A phenylalanine next to the initial methionine marks this site on a GNAT superfamily N-acetyltransferase from Armatimonas, where the protein's first strand runs beside a helix. The binder is a nanobody, and residues are numbered sequentially along each chain. All structures and effects on binding here are computed rather than measured.

Target: MFTIKETSADSLLALRWRVLRPGRPESTTHFPGDDLPTTRHFAALDQKGEVIGCASVLEADSRLQLRGMATAPEWQGKGVGRAVLEAVHQYASHRALPLWCNARVSAVGFYEKNGWQVEGDRFEVPDVGPHYKMHYVTGRLPGPESPRLMPPTTKRPEAA

Starting nanobody: QLQLVESGGGLVQAGGSLRLSCTASGFAKSMGWFRQGPGKEREFVASIIGRRGSTYYADSVKGRFTISRDNAKNTLYLQMNSLKSEDTAVYYCAAASEYTVGFEKFYDYWGKGTRVTVSS

Predicted complex (target, then binder):
């Protein structure tokens, strides 16, 4: 049992540290652009008000970037991530802007089940690991390919 | 302001099926079914959230009950299959202005309930 709320970056730092930056310095939980007025932060809260899921949405170049997607391990497989994505998708639809992310390879299946599509080749994010760029297909997206996407072999990581 | 009217309750034999409906006077981000059995507290049954219709179920009904929503008619459904005597309850339709799963306190709008009786 949980509820999705829009929140501040500060409320997400503990979950980001636990799930996305384990064993790393606490400063690595602060993401560039977290404090921009256009950045939106979403949390899933349990019955006690603890943050058990999160994601953030940055606006840049007339696009929305999803990043910092995390679910507490004890809540995995219970639909928390899917519910956070519902809130993110609604926000993107309201803004009528394209929605994309750099997804860890291990998360590609989760995004595909939720209406996202892989775009381009696998790439490495330093200190984080292999990723794919993905975009959300349903809702108000520009056409299936952007003219700014690189051609046949790409080593052009879209870092968050 | 948001009004919810349940229908479709009744008497059914164990192993049978029943479909509940709930007509809403407008759209809500979250809708769900709760139930209260004799001498029991009201409990979560199922919910649906967002326009894509993400669904969530209590463990006791997974695989037997299916929640769905017709957004054009503002109507919520609960298809109940393989009914058991422990499914006997008053079933309540509920709605929330937030994305919420299972927390009764976040459901702002409630129907009056429809009774389901499962006989053996």
């Amino acid at each position: 049992m949980f509820t999705i709320k829009e929140t501040s970056a500060d409320s997400l730092l503990a979950l980001r540290w636990r799930v996305l930056r384990p064993g790393r310095p606490e400063s690595t939980t602060h993401f560039p652009g977290d404090d921009l007025p256009t950045t939106r932060h979403f949390a899933a809260l349990d019955q006690k008000g603890e943050v058990i899921g999160c994601a953030s949405v940055l606006e840049a170049d007339s696009r929305l970037q999803l990043r910092g997607m995390a679910t507490a391990p004890e809540w995995q497989g219970k639909g928390v991530g899917r519910a956070v994505l519902e809130a993110v998708h609604q926000y993107a639809s309201h803004r009528a802007l394209p929605l994309w992310c750099n997804a860890r390879v291990s998360a590609v299946g989760f995004y595909e089940k939720n209406g996202w599509q892989v775009e381009g080749d696998r790439f490495e994010v330093p200190d984080v690991g292999p990723h794919y760029k993905m975009h959300y297909v349903t809702g108000r997206l520009p056409g299936p390919e952007s003219p700014r996407l690189m051609p046949p072999t790409t080593k052009r990581p879209e870092a968050a | 302001q948001l009004q919810l009217v349940e229908s479709g309750g009744g008497l059914v034999q164990a192993g049978g099926s029943l479909r509940l409906s709930c007509t809403a006077s407008g759209f809500a981000k979250s809708m769900g079914w709760f139930r209260q059995g004799p001498g029991k507290e009201r409990e979560f049954v199922a919910s649906i959230i967002g326009r894509r219709g993400s669904t969530y179920y209590a463990d006791s009904v997974k695989g037997r009950f299916t929640i769905s929503r017709d957004n054009a008619k503002n109507t919520l459904y609960l298809q109940m299959n393989s009914l058991k005597s422990e499914d006997t309850a008053v079933y309540y339709c509920a709605a929330a202005s937030e994305y919420t799963v299972g927390f009764e306190k976040f459901y702002d709008y409630w129907g009056k309930g429809t009774r389901v009786t499962v006989s053996s």

At the start, the nanobody's CDR3 loop lies along target residues Met1 to Ile4, while its CDR2 region meets the target helix at Arg82, Ala83 and Glu86. Each round makes one or more swaps in the parent, the best design so far.

Round 1 puts leucine in place of Phe103 in CDR3, and against the parent the computed outcome is positive for binding. Leucine keeps the ring's contacts with target Met1, Phe2 and Gln47, and trades Asp46 for Thr3. Elsewhere, binder Thr100 gains a hydrogen bond to the target's Phe2 backbone, and the bond to target Arg82 passes from binder Ser54 to the Thr55 backbone. A smaller aliphatic group may seat the loop better. The swap is kept.

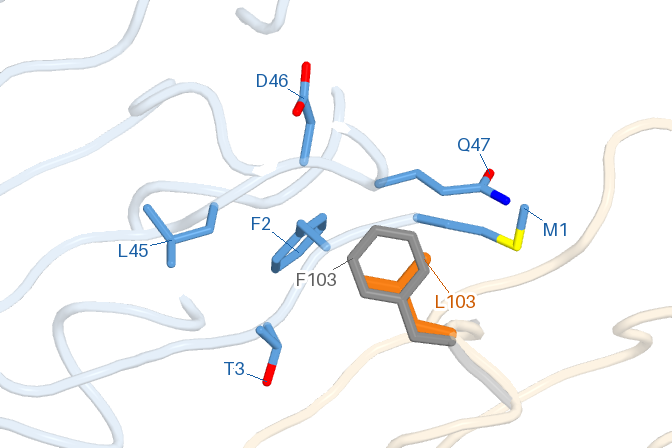
Leucine (orange) in place of Phe103 (gray, overlaid on the new pose), with target Met1, Phe2, Thr3 and Gln47 in blue. Dashes in these pictures mark polar contacts in a single prediction; the discussion ignores those that don't recur across predictions.

Round 2 tries arginine in place of Lys29 in CDR1, and the predicted effect on binding is neutral. Lysine has no lasting contact with the target, and arginine, also long and positive, only grazes target Gln90. The parent stands.

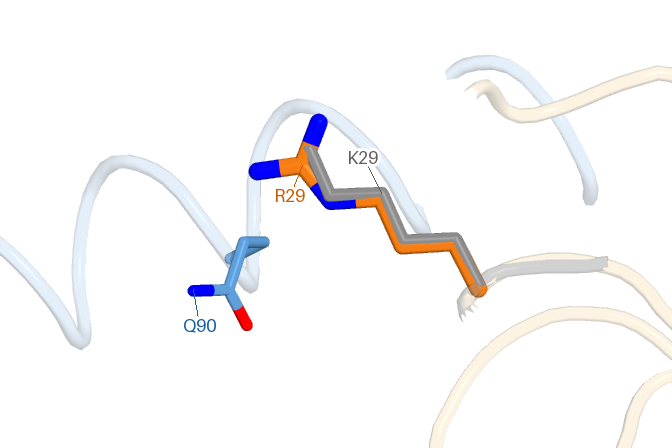
Arginine in place of Lys29, near target Gln90.

In round 3, serine in place of Ala96 appears in the model to leave the nanobody no better or worse at binding. Neither small side chain engages the target from this spot early in CDR3, and the swap is not kept.

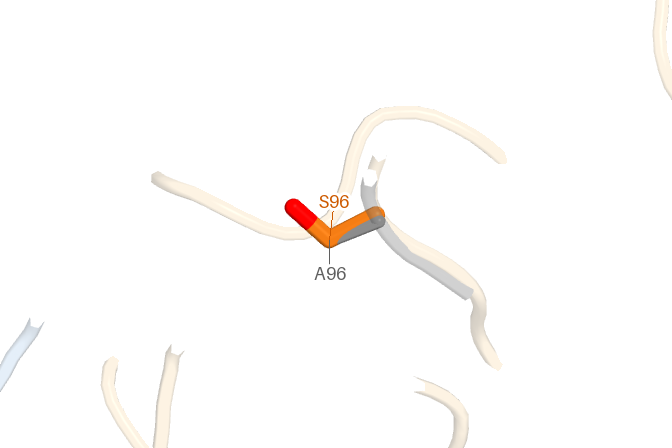
Serine in place of Ala96, with no target residue close enough to show.

With histidine in place of Leu103, the round 4 variant is predicted to perform far worse than the parent. Leucine rests against target Met1, Phe2, Thr3 and Gln47, whereas the variant cannot be placed reliably on the target. A polar ring probably suits this partly greasy patch poorly. Leucine stays.

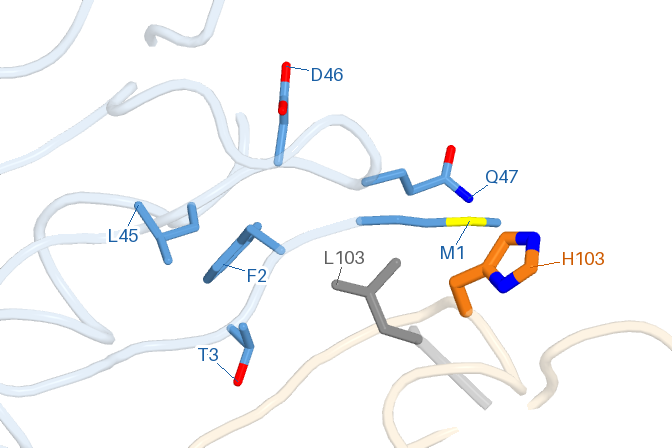
Histidine in place of Leu103, with target Met1, Phe2, Thr3 and Gln47.

Round 5 puts isoleucine in place of Gly102 in CDR3, and the computed outcome is strongly negative for binding. Glycine only brushes target Met1, yet without it no convincing complex emerges. The loop may need a backbone turn that glycine allows, or may lack room for a branched side chain. The swap is dropped.

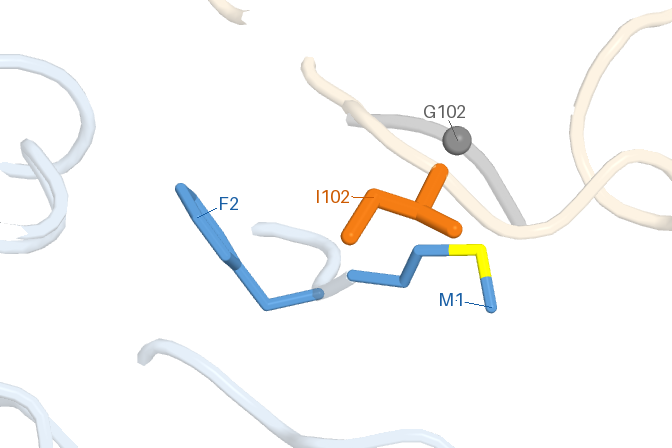
Isoleucine in place of Gly102, overlaid on the parent's pose beside target Met1 and Phe2.

In round 6, the modelled effect of leucine in place of Ile49 is neutral. This CDR2 isoleucine sits against target Ala83 and Glu86. With leucine the nanobody shifts and both contacts become faint, which suggests some tolerance in how this spot is filled. The parent keeps isoleucine.

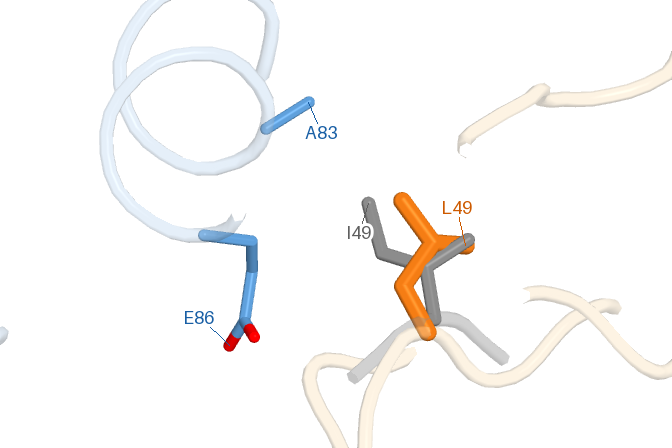
Leucine in place of Ile49, beside target Ala83 and Glu86.

Round 7 tests lysine in place of Tyr99 in CDR3, which in the model leaves the nanobody much worse at binding. Tyrosine makes backbone hydrogen bonds to target Thr3 and Ile4 and lies against Ile4, Glu86, Ala87 and Gln90, bridging strand and helix. The variant has no dependable pose, perhaps because a flexible, charged chain cannot replace the broad ring. Tyrosine stays.

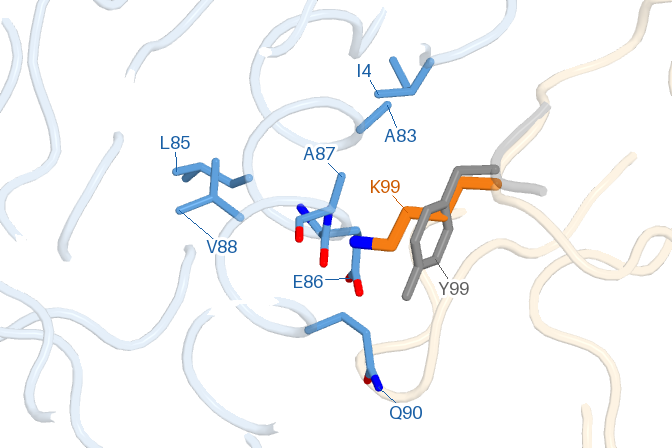
Lysine in place of Tyr99, overlaid on the parent's pose with target Ile4, Glu86, Ala87 and Gln90.

Round 8 combines glycine in place of Ala28, arginine in place of Lys29 and serine in place of Ala96, and the variant is predicted to perform better than the parent. None of the old residues holds a steady contact. Now Gly28 and Arg29 in CDR1 skim target Leu149, while Ser96 stays clear. The nanobody shifts, and the backbones of its Arg51 and Ser54 gain hydrogen bonds to target Glu86. Two of these swaps are neutral singly, but the glycine is untested alone, so the credit belongs to the set. All three carry forward.

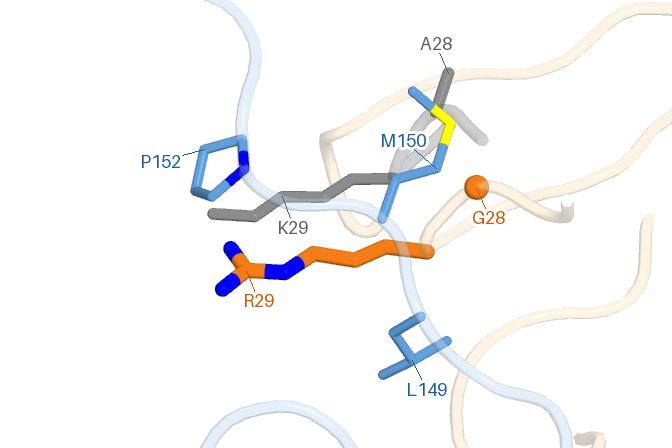
Glycine in place of Ala28 and arginine in place of Lys29, near target Leu149, Met150 and Pro152.

Round 9 puts asparagine in place of Tyr56 at the edge of CDR2, with a sharply negative computed outcome. Tyrosine covers target Phe2, Gly79 and Arg82 and hydrogen bonds to the backbone of Gly79 and Ala83. Asparagine, apparently too short for that job, scarcely reaches target Lys78 and Gly79. Binder Ser54 and Tyr99 each lose a contact with target Glu86 too. The parent is unchanged.

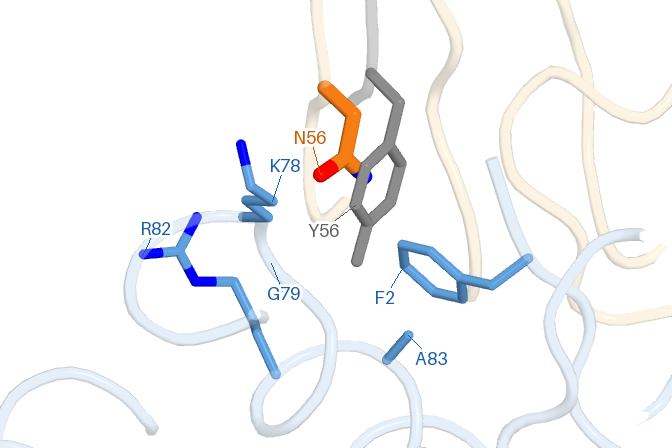
Asparagine in place of Tyr56, with target Phe2, Lys78, Gly79, Arg82 and Ala83.

In round 10, the predicted effect of glycine in place of Phe27 is neutral. The CDR1 ring leans on target Pro147, while glycine makes only glancing contact with target Leu149. That ring contact seems to contribute little, though the parent retains it.

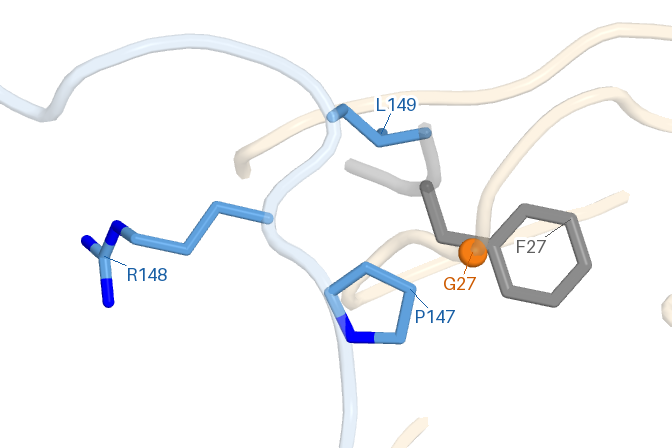
Glycine in place of Phe27, near target Pro147, Arg148 and Leu149.

Round 11 tries alanine in place of Thr100 in CDR3, which appears in the model to make the nanobody a far poorer binder. Threonine nestles against target Thr3, and with alanine the pose becomes uncertain. Threonine's branching favors an extended backbone and its hydroxyl can hydrogen bond, so either loss could matter. The swap is discarded.

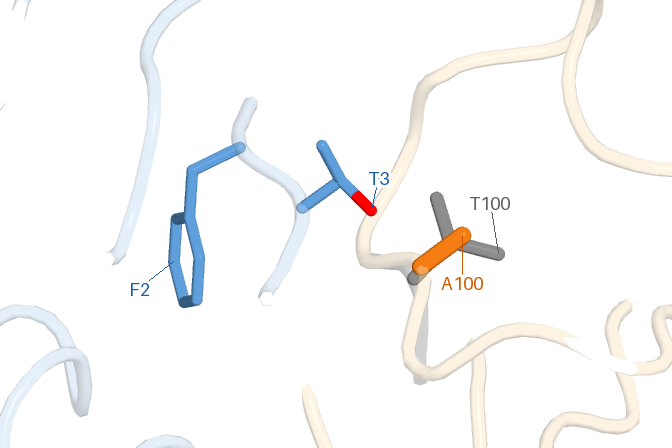
Alanine in place of Thr100, beside target Phe2 and Thr3.

With arginine in place of Tyr99, the round 12 variant is expected to perform far worse than the parent. Tyrosine's fit between target Ile4 and the helix gives way to a complex with no trustworthy arrangement. Arginine has a flat tip, but like lysine it brings a charge that probably sits badly by target Ile4 and Ala87. The parent stands.

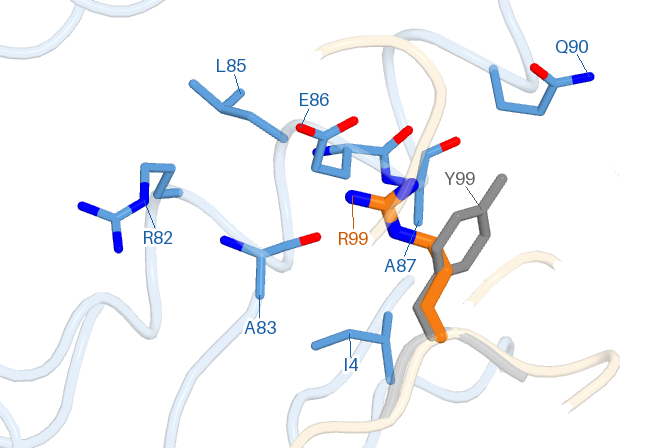
Arginine in place of Tyr99, overlaid on the parent's pose with target Ile4, Glu86, Ala87 and Gln90.

Round 13 puts lysine in place of Arg52 in CDR2, and the computed outcome is negative for binding. Arginine lies against target Glu86 and Asn114 and hydrogen bonds to the Lys113 backbone. Lysine keeps a backbone bond to target Glu86, bonds to Asn114 and meets Leu141, but binder Ile49 and Ser54 lose contacts with Glu86. Charge alone seems insufficient here, and arginine stays.

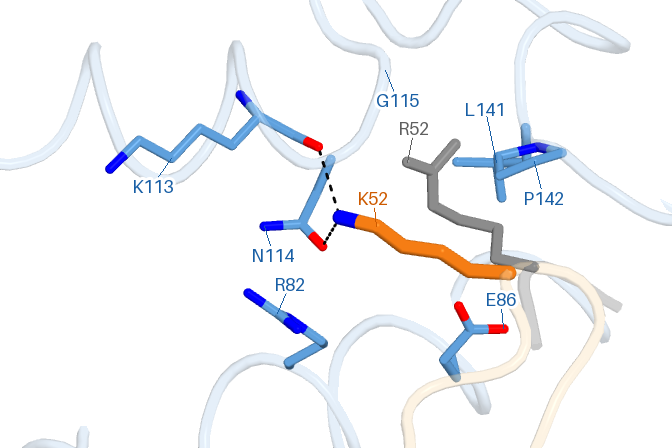
Lysine in place of Arg52, with target Glu86, Lys113, Asn114 and Leu141.

In round 14, the predicted effect of proline in place of Tyr99 is severely detrimental. No reliable pose remains. Proline lacks both the aromatic ring and a backbone amide hydrogen, so it plausibly spoils tyrosine's pairing with target Ile4 as well as its packing. The swap is not kept.

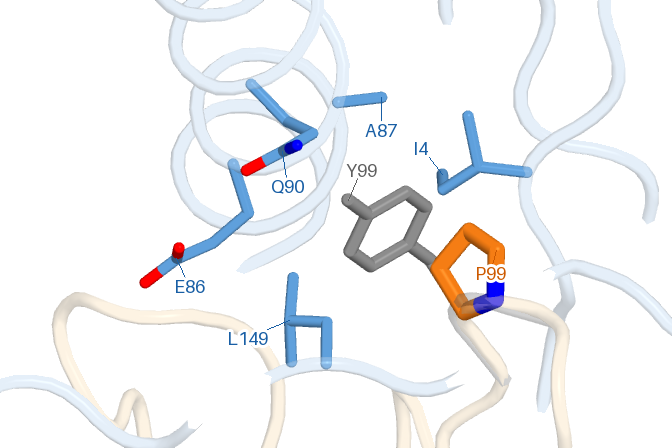
Proline in place of Tyr99, overlaid on the parent's pose with target Ile4, Glu86, Ala87 and Gln90.

Round 15 tests tyrosine in place of Arg29, which in the model leaves the nanobody much worse at binding. The ring presses on target Leu149, which arginine only grazes, but binder Ile49 and Ser54 lose contacts with target Glu86. The new CDR1 contact may draw CDR2 away from the helix. Arginine is retained.

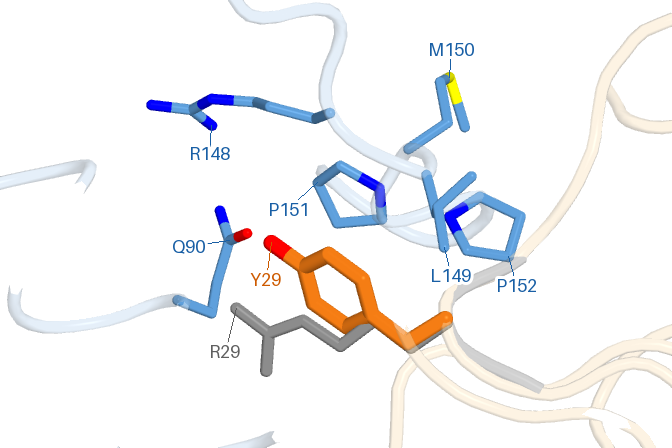
Tyrosine in place of Arg29, near target Gln90 and Arg148 to Pro152.

With isoleucine in place of Leu103, the round 16 variant is predicted to perform better than the parent. Isoleucine still touches target Met1, Phe2 and Gln47 but gives up Thr3, so the contacts do not explain the gain. Branching nearer the backbone may suit the loop. This variant becomes the parent.

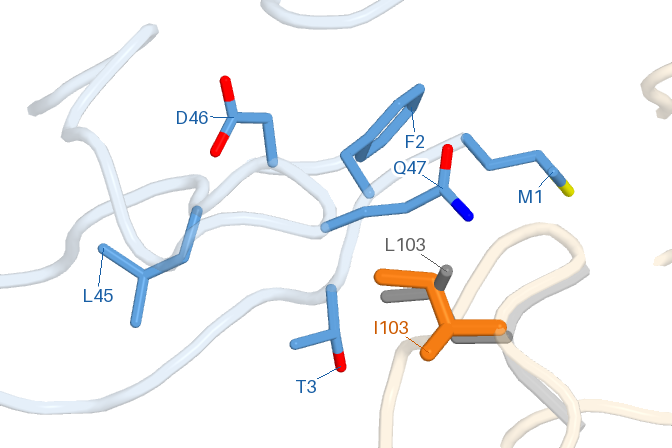
Isoleucine in place of Leu103, with target Met1, Phe2, Thr3 and Gln47.

Round 17 puts leucine in place of Ser54 in CDR2, and the computed outcome is positive for binding. Serine touches target Arg82 and Glu86 and hydrogen bonds to the latter, while leucine rests on Arg82 alone. Binder Arg52 gains a salt bridge with target Glu86 and a hydrogen bond to Asn114, possibly because the glutamate is now freer. Binder Ile49 loses its contact with that glutamate, and Tyr56 its bond to target Ala83. The swap carries forward.

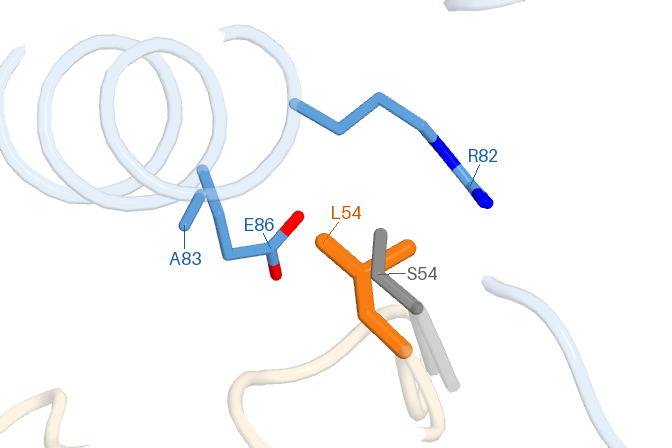
Leucine in place of Ser54, beside target Arg82, Ala83 and Glu86.

In round 18, the modelled effect of tryptophan in place of Ile103 is detrimental. The large ring keeps target Phe2 and Gln47 and spreads onto Thr3, Leu45 and Asp46, but leaves Met1. As with phenylalanine, wider reach seems to count for less than a compact fit. Isoleucine stays.

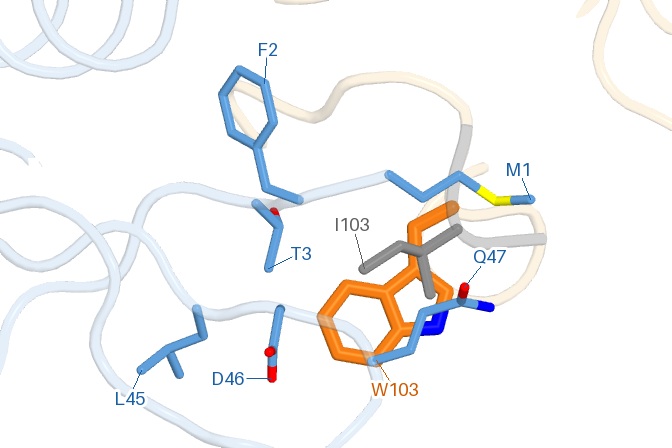
Tryptophan in place of Ile103, with target Met1 to Thr3 and Leu45 to Gln47.

The best design overall comes from round 17 and differs from the start by Gly28, Arg29, Leu54, Ser96 and Ile103. It has a confidently modelled interface and is predicted to bind far better than the starting nanobody.

Final nanobody: QLQLVESGGGLVQAGGSLRLSCTASGFGRSMGWFRQGPGKEREFVASIIGRRGLTYYADSVKGRFTISRDNAKNTLYLQMNSLKSEDTAVYYCAASSEYTVGIEKFYDYWGKGTRVTVSS

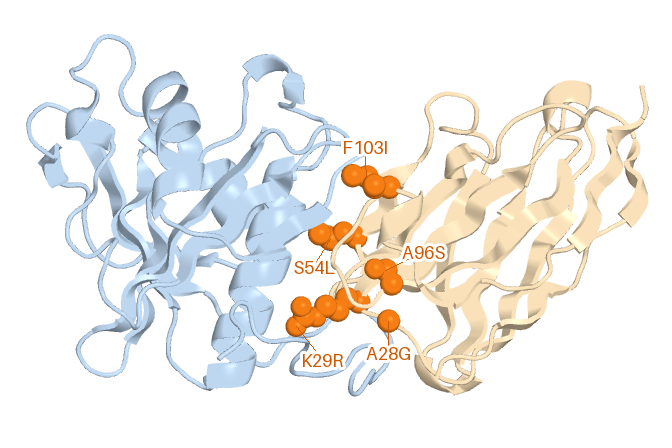
The whole final complex, with the target pale blue, the binder pale orange and the side chains that differ from the start as orange spheres.

The predictions favor a binder that holds both the target's first strand and the neighboring helix. In CDR3, Tyr99 and Val101 pair backbone to backbone with target Ile4 and Phe2. This loop does best with tyrosine at 99, threonine at 100, glycine at 102 and a compact aliphatic side chain at 103, where isoleucine leads those tried. Along the helix, the predictions favor binder Tyr56 reaching target Phe2 and Gly79, binder Leu54 against target Arg82, and binder Arg52 engaging target Glu86 and Asn114.

They argue against a positive charge or proline at binder position 99, rings at 103, bulk at 102, shorter side chains at 56 or 100, and lysine at 52. CDR1 appears to carry little of the interface directly, but tyrosine at 29 is best avoided, since its added contact comes with losses at the helix and much weaker predicted binding.